# Side-chain changes in a nanobody against an Aspergillus GXWXG protein

The target is a GXWXG domain-containing protein from Aspergillus.

Target sequence: MAGPEEQFIQLTKATGLVPESTVENVYNQLKPVPPSFLIGKWDGGDIDTGHIGHKLLKDMKWAGKDFRSVDDGDPIMVYDAEGNRVWREDWGHCSLREMVYRGVTSTAMIYDQKPIFDHFRYVTDNMVAGAMDTPKLFGTKGTYYFYLTRRSSSSL

Starting nanobody, numbered sequentially along the chain: QVQLQESGGGLVQPGGSLTLSCAASGYTPFIYAMGWFRQAPGKENEGVAAIRWSSGRTTYADSVKGRFTISRDNAKDTVYLRMNSLKPEDTAIYYCASSANPDFLDSDNLYWGQGTQVTVSS

Predicted structure:
């Protein structure tokens, strides 16, 4: 039986809707990461469970997240009309802190300007799983699951 | 989703004024820009004015510059279109639109209101 990391990777490759409970069960088995693990630039993707976050992030053309230090990052990088990867300044900056989530201490990203916590777990040395914890924005409409893949140090 | 409700349309004489409003509800933190399009009978849908949500930066179609003013009230999640010096050619259905990204002109990625009729009688 594949481990939770391999299972999560397979969920990211699904071509249709994935039940949220399936993603939750796999995510809950993933190992923590420290804040220093997140430093760098990351491309974003998600797992489509039918959560409204899928459409909302797709519509904003969400590209990923950039973390310069544990005290300073850009949670929302987007593609503009010309295809350039740019910071969406109205979502502000962010920080990284350890936080207990679902009984596990791992790194959370805290938005400076939105009531949202993103909770990360280990998948590979170049990939993390994320769970968007935002009772004030999405309430009880379930959990939006996403992932970040580390960008190459060389420009594309 | 973001939901948009227009109001303020009606019948006005040439040279008159109207103010349209559009209230946004739903997932409003995701709004990047809002604006107005219009469609006259037999014509293509035309961008009229847009405003960036956070910065307040505005753009206008050449045909309305100096006559129309777009503004916003972010506390009420509402944009306004003040239309002065109205002409018969301004007669159209006016649609409020909202975008989650910088490409406001890509109509396939806009959230639309129901439209409100503006008629300038000649």
């Amino acid at each position: 039986m594949a481990g939770p990391e391999e299972q999560f990777i397979q969920l990211t490759k699904a071509t249709g809707l994935v039940p949220e409970s399936t993603v939750e069960n796999v995510y809950n088995q993933l190992k923590p990461v420290p804040p220093s693990f997140l430093i760098g630039k990351w491309d974003g993707g998600d797992i489509d469970t039918g959560h409204i976050g899928h459409k909302l992030l797709k519509d904003m053309k969400w590209a990923g997240k950039d973390f310069r230090s544990v005290d300073d990052g850009d949670p929302i990088m987007v593609y503009d009309a010309e295809g350039n990867r740019v910071w969406r300044e109205d979502w502000g900056h962010c920080s990284l802190r350890e936080m207990v989530y679902r009984g596990v201490t791992s790194t959370a990203m805290i938005y400076d300007q939105k009531p949202i916590f993103d909770h990360f777990r280990y998948v590979t040395d170049n990939m993390v799983a994320g769970a968007m914890d935002t009772p004030k924005l999405f309430g009880t409409k379930g959990t939006y699951y996403f992932y970040l893949t580390r960008r190459s140090s060389s420009s594309l | 989703q973001v939901q948009l409700q227009e109001s303020g349309g009606g019948l006005v004489q040439p040279g008159g004024s109207l103010t349209l409003s559009c209230a946004a509800s739903g997932y409003t933190p995701f709004i990047y820009a809002m604006g107005w399009f219009r469609q006259a009978p037999g014509k293509e849908n035309e961008g009229v004015a847009a405003i960036r949500w956070s910065s307040g930066r505005t753009t206008y179609a050449d045909s309305v510059k100096g006559r129309f003013t777009i503004s916003r009230d972010n506390a009420k999640d509402t944009v306004y279109l003040r239309m002065n010096s109205l002409k018969p050619e301004d007669t159209a259905i006016y649609y409020c639109a909202s975008s989650a990204n910088p490409d406001f002109l890509d109509s396939d990625n806009l959230y639309w209101g129901q439209g409100t009729q503006v008629t300038v009688s000649s």

Every structure described here, and every gain or loss in binding, is a computational estimate rather than a measurement.

## Arginine in place of Ala100

Relative to the starting baseline, arginine in place of Ala100 makes the nanobody a poorer predicted binder. This CDR3 alanine rests against the target's Asp59 and Met60 and forms a backbone hydrogen bond to Arg88. The variant has no reliable placement, perhaps because a long, positive side chain fits badly near Met60 and the like charge of Arg88.

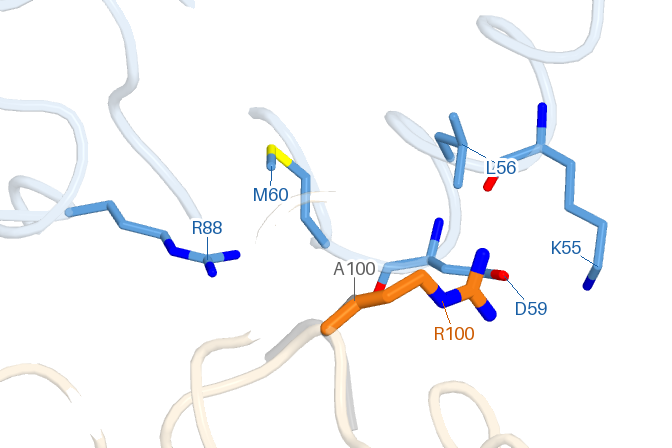
Arginine (orange) in place of Ala100 (gray), overlaid on the baseline pose near target Asp59, Met60 and Arg88 (blue). Only one of the repeated predictions is pictured each time, with dashes for its possible hydrogen bonds; the text goes by what most predictions agree on, which may be fewer bonds.

## Tyrosine in place of Ile31

If tyrosine replaces Ile31 in CDR1, binding is predicted to be poorer. The isoleucine contributes a backbone hydrogen bond to the target's Arg88, which tyrosine could in principle keep. The variant's binding geometry is uncertain, and the contacts do not explain the loss.

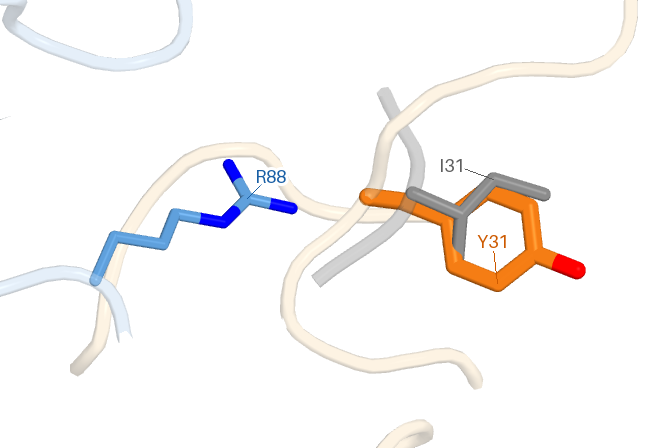
Tyrosine in place of Ile31, overlaid on the baseline pose beside target Arg88.

## Valine in place of Tyr32

Valine in place of Tyr32 renders the nanobody less sticky in the prediction. This CDR1 ring lies against the target's Arg88, and aromatic faces make good partners for arginine. No dependable complex emerges with valine, which probably lacks the reach and flat surface for that role.

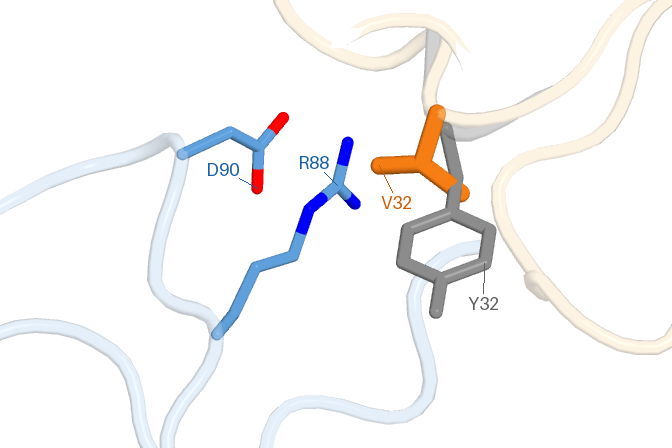
Valine in place of Tyr32, overlaid on the baseline pose near target Arg88 and Asp90.

## Tyrosine in place of Phe30

Compared with the baseline, tyrosine in place of Phe30 gives a weaker predicted binder. The CDR1 phenylalanine sits among the target's Leu56, Leu57, Met60, Trp91, Leu137 and Phe138, with a backbone hydrogen bond to Arg88. The variant cannot be positioned with confidence. This hydrophobic pocket may offer neither room nor a partner for the added hydroxyl.

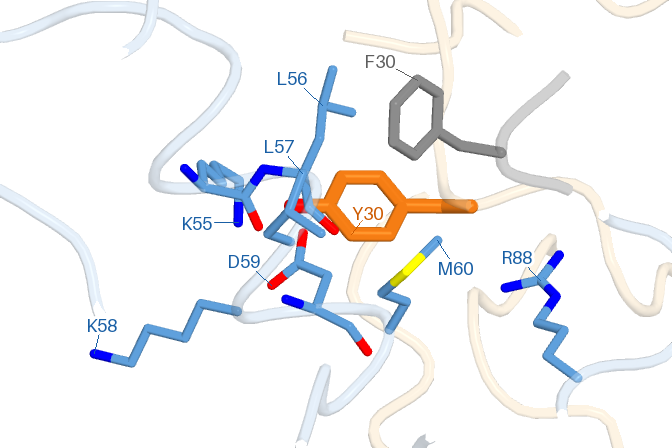
Tyrosine in place of Phe30, overlaid on the baseline pose near target Leu56, Leu57, Met60 and Arg88.

## Leucine in place of Phe30

With leucine in place of Phe30, binding is expected to be poorer. Leucine keeps the nonpolar character but is smaller and has no ring. Its arrangement on the target is unresolved, though the result suggests that hydrophobicity alone is not enough for this pocket.

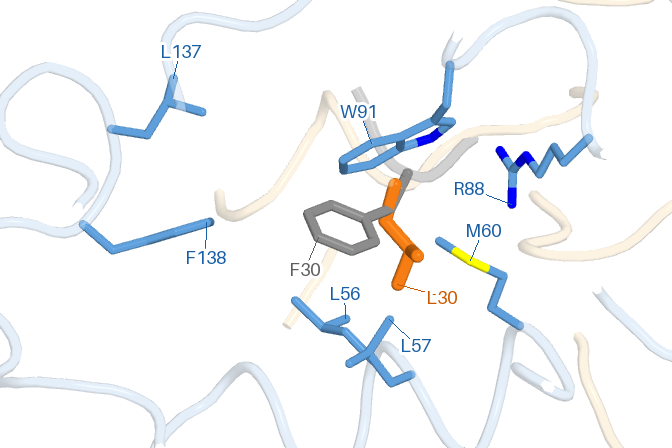
Leucine in place of Phe30, with target Leu56, Met60, Trp91 and Phe138.

## Lysine in place of Phe30

Lysine in place of Phe30 leaves the nanobody less adherent in the model, with no trustworthy pose. Occupying the phenylalanine's position would put a charge among the target's leucines and aromatic rings, likely at a cost in lost hydration.

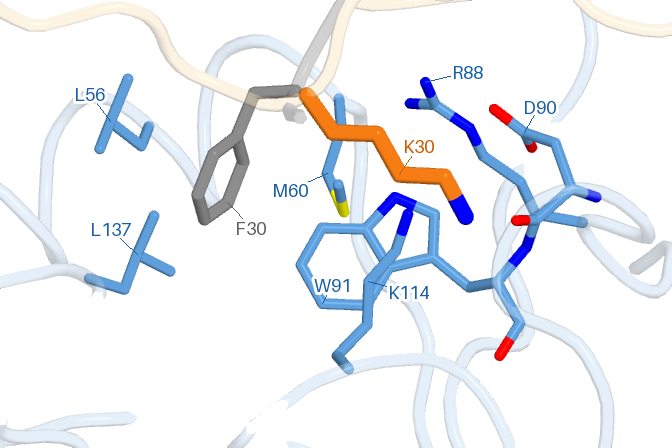
Lysine in place of Phe30, overlaid on the baseline pose near target Leu56, Met60, Trp91 and Leu137.

## Leucine in place of Ala100

Against the baseline, leucine in place of Ala100 makes a better predicted binder. It preserves alanine's contacts with the target's Asp59 and Met60 and the backbone bond to Arg88, and it also reaches Leu56. Elsewhere, the binder's Gln1 loses touch with target Lys55. Given the arginine result, the position appears to reward extra bulk that is moderate and nonpolar. Leu100 joins the baseline.

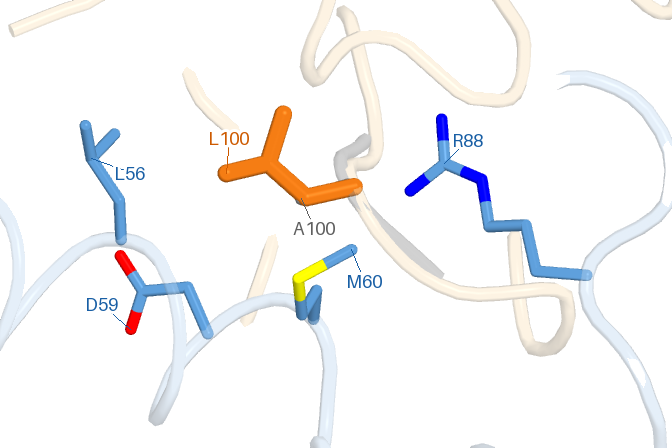
Leucine in place of Ala100, with target Leu56, Asp59, Met60 and Arg88.

## Leucine in place of Phe30, alongside Leu100

If leucine replaces Phe30 on this new baseline, computed binding is poorer. This time the contacts can be read: leucine keeps the target's Leu56, Trp91 and Phe138 and the backbone bond to Arg88, but gives up Leu57, Met60 and Leu137. The binder's Gln1 returns to target Lys55 without making up the difference. The smaller side chain seems to underfill the pocket, and Phe30 stays.

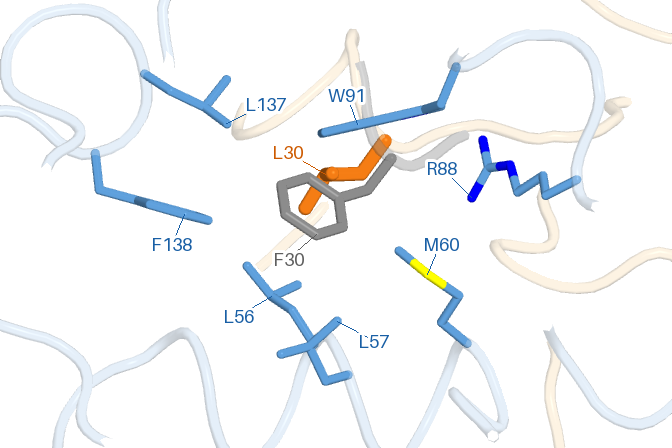
Leucine in place of Phe30, among target Leu56, Leu57, Met60, Trp91, Leu137 and Phe138.

## Isoleucine in place of Ser54

Isoleucine in place of Ser54 lowers the nanobody's predicted stickiness. Either residue at this CDR2 position leans on the target's Asp90, so the contacts do not account for the difference. A greasy side chain may simply be a worse neighbour for a carboxylate than a small polar one.

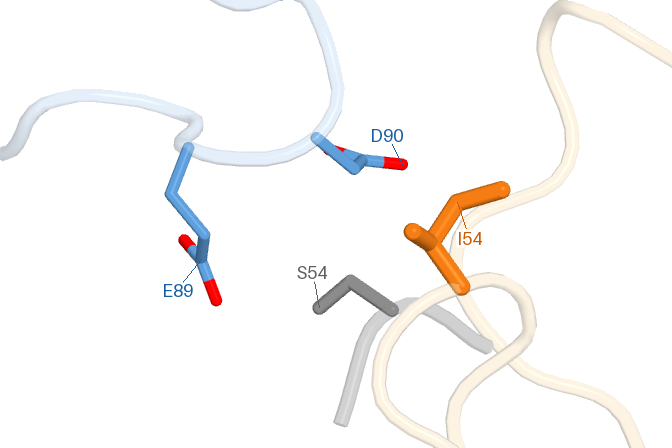
Isoleucine in place of Ser54, beside target Glu89 and Asp90.

## Phenylalanine in place of Pro29

Relative to the baseline, phenylalanine in place of Pro29 yields a stronger predicted binder. The CDR1 proline touches the target's Leu137 and makes a backbone hydrogen bond to Trp91. Phenylalanine loses that bond but lies against Trp91, Pro115 and Leu137, and the broader nonpolar coverage plausibly outweighs the loss.

CDR3 adjusts too. The binder's Asp103 gains a salt bridge with target Lys61, while its Asn101 trades hydrogen bonds to the backbone of target Met60 and Tyr79 for a bond to that of Asp59. Phe29 is carried forward.

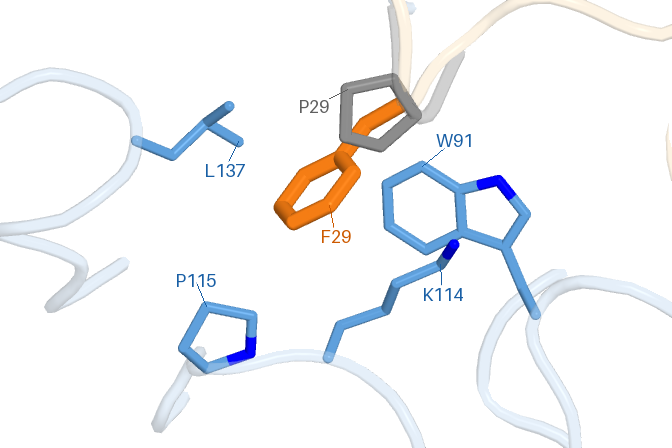
Phenylalanine in place of Pro29, with target Trp91, Lys114, Pro115 and Leu137.

## Valine in place of Pro102

If valine replaces Pro102 in CDR3, binding is expected to improve. Both residues meet the target's Val78 and Asp80, so the gain is not a matter of new partners here. Valine may fit that strand more closely, or let the loop relax by removing proline's ring constraint.

The binder's Phe29 picks up target Phe138, its Asn101 switches from the Asp59 backbone back to Met60 and Tyr79, and the salt bridge from its Asp103 to Lys61 disappears. Val102 enters the baseline.

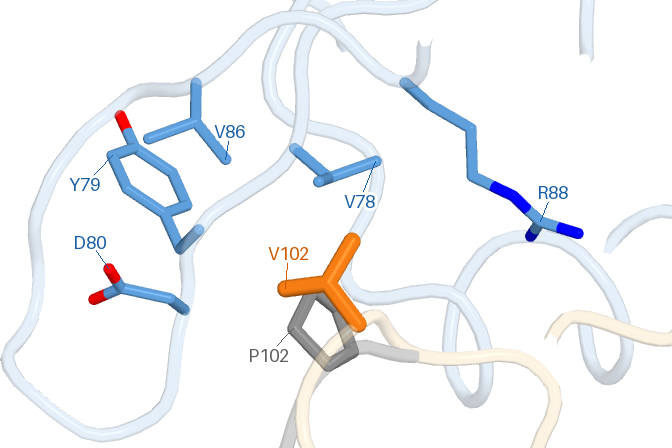
Valine in place of Pro102, near target Val78, Tyr79 and Asp80.

## Glycine in place of Phe104

Glycine in place of Phe104 renders the nanobody stickier in the model. Neither residue has a lasting contact with the target, so the effect is presumably indirect, perhaps through added freedom in CDR3.

In this design the binder's Phe29 gains target Pro115 and loses Phe138, and its Phe30 gains Leu137. The binder's Asn101 again bonds to the backbone of Asp59 instead of Met60 and Tyr79. Since both Asn101 arrangements accompany predicted gains, neither is clearly preferable. Gly104 is kept.

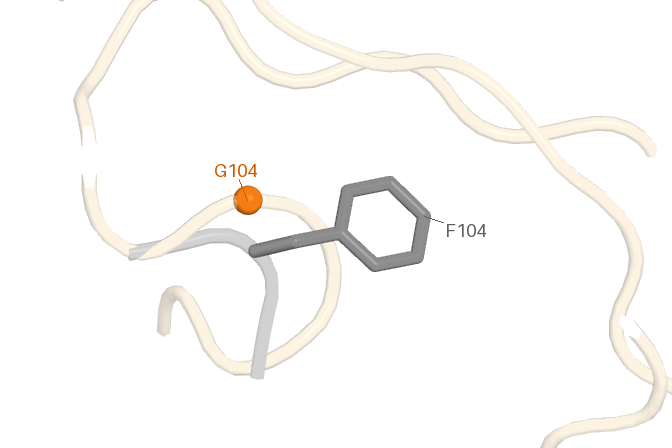
Glycine in place of Phe104, with no target residue close enough to be drawn.

## Phenylalanine in place of Tyr27

Compared with the baseline, phenylalanine in place of Tyr27 makes a much poorer predicted binder. The CDR1 tyrosine covers the target's Ile52, Leu56 and Phe138, a surface that ought to suit phenylalanine, yet the variant has no reliable placement. The hydroxyl appears to matter, although no hydrogen bond to the target is seen that would explain why.

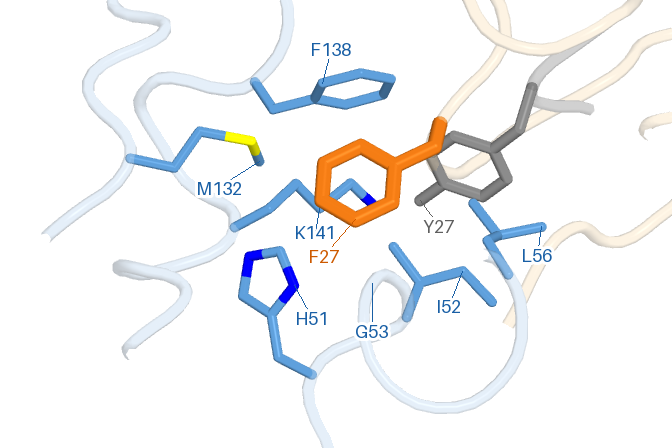
Phenylalanine in place of Tyr27, near target Ile52, Leu56, Phe138 and Lys141.

## Histidine in place of Arg52

With histidine in place of Arg52, binding is expected to be far poorer. This CDR2 arginine forms a salt bridge with the target's Glu89. The variant's pose is uncertain, but histidine is shorter and mostly uncharged at neutral pH, so it is unlikely to sustain that pairing.

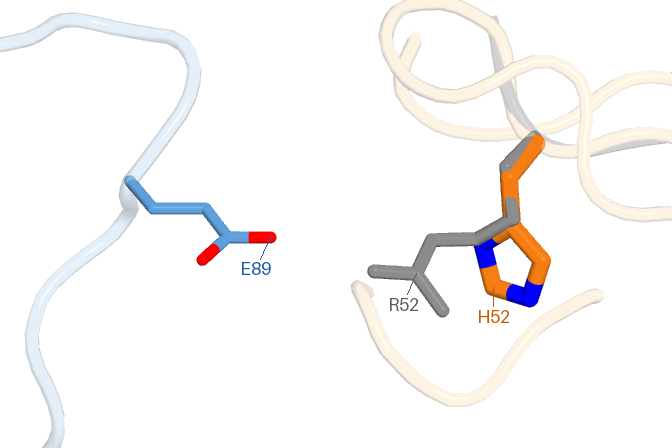
Histidine in place of Arg52, overlaid on the baseline pose beside target Glu89.

## Lysine in place of Phe30, alongside Phe29 and the CDR3 changes

Lysine in place of Phe30 sharply reduces predicted stickiness. In this baseline the ring contacts the target's Leu56, Leu57, Met60, Trp91 and Leu137, while its backbone bonds to Arg88. Lysine again gives no dependable complex, suggesting that gains elsewhere cannot compensate for a charge in this pocket.

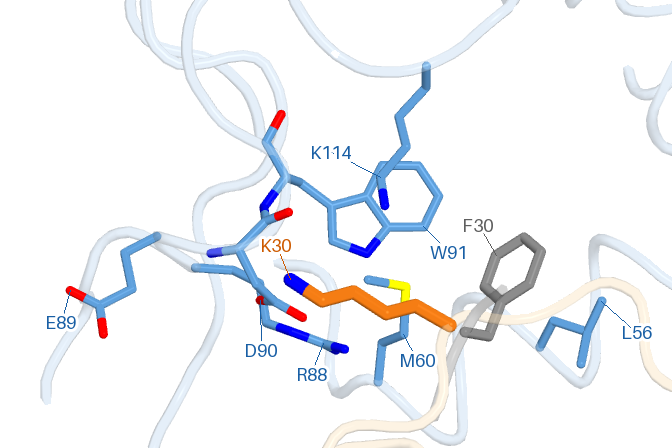
Lysine in place of Phe30, overlaid on the baseline pose near target Leu56, Met60, Arg88 and Trp91.

## Glycine in place of Val102

Relative to the baseline, glycine in place of Val102 makes a much weaker predicted binder. Valine's packing against the target's Val78 and Asp80 vanishes, with nothing steady replacing it. The binder's Phe29 also loses target Pro115, its Phe30 loses Leu137, and its Asn101 shifts from the Asp59 backbone to Met60 and Tyr79. Proline and valine both supply a compact nonpolar side chain here, which probably helps seat the loop. Val102 stays.

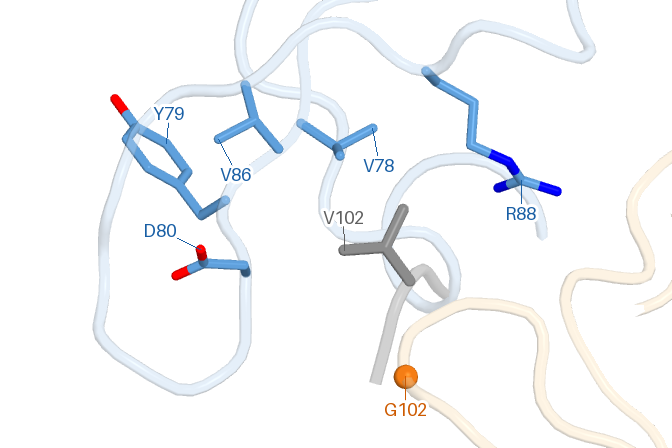
Glycine in place of Val102, near target Val78, Tyr79 and Asp80.

## The best design and what the target favors

The best design has phenylalanine in place of Pro29, leucine in place of Ala100, valine in place of Pro102 and glycine in place of Phe104. It is predicted to bind far better than the starting nanobody, and its interface is modelled with confidence.

Final sequence: QVQLQESGGGLVQPGGSLTLSCAASGYTFFIYAMGWFRQAPGKENEGVAAIRWSSGRTTYADSVKGRFTISRDNAKDTVYLRMNSLKPEDTAIYYCASSLNVDGLDSDNLYWGQGTQVTVSS

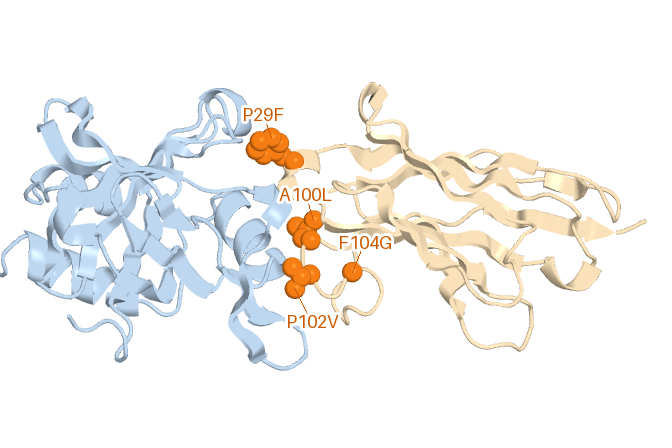
The final complex, with the target in pale blue, the binder in pale orange and the changed side chains as orange spheres.

The predictions favor an aromatic CDR1 over the target's hydrophobic surface. The binder's Phe30 fills the pocket around Leu56, Met60 and Trp91 better than any alternative tried. Its Tyr27 covers Ile52, Leu56 and Phe138, and its Phe29 ends up against Lys114, Pro115 and Leu137. In CDR3 they favor medium-sized nonpolar side chains, with leucine at 100 reaching target Leu56 and valine at 102 meeting Val78, while glycine suits the noncontacting position 104.

Polar contacts surround this core. The target's Arg88 takes backbone bonds from binder positions 30, 31 and 100 and lies against the Tyr32 ring. The binder's Arg52 pairs with target Glu89, and its Asp103 with Lys61. Its Asn101, Asn109 and Tyr111 bond to target Asp59, although these residues and Asp103 are not themselves varied.

The predictions argue against positive charge at binder positions 30 and 100, smaller side chains at 30, 32 and 102, tyrosine at 31, histidine at 52 and isoleucine at 54. Even a hydroxyl counts: the computed preference is to keep it at 27 and leave it off at 30.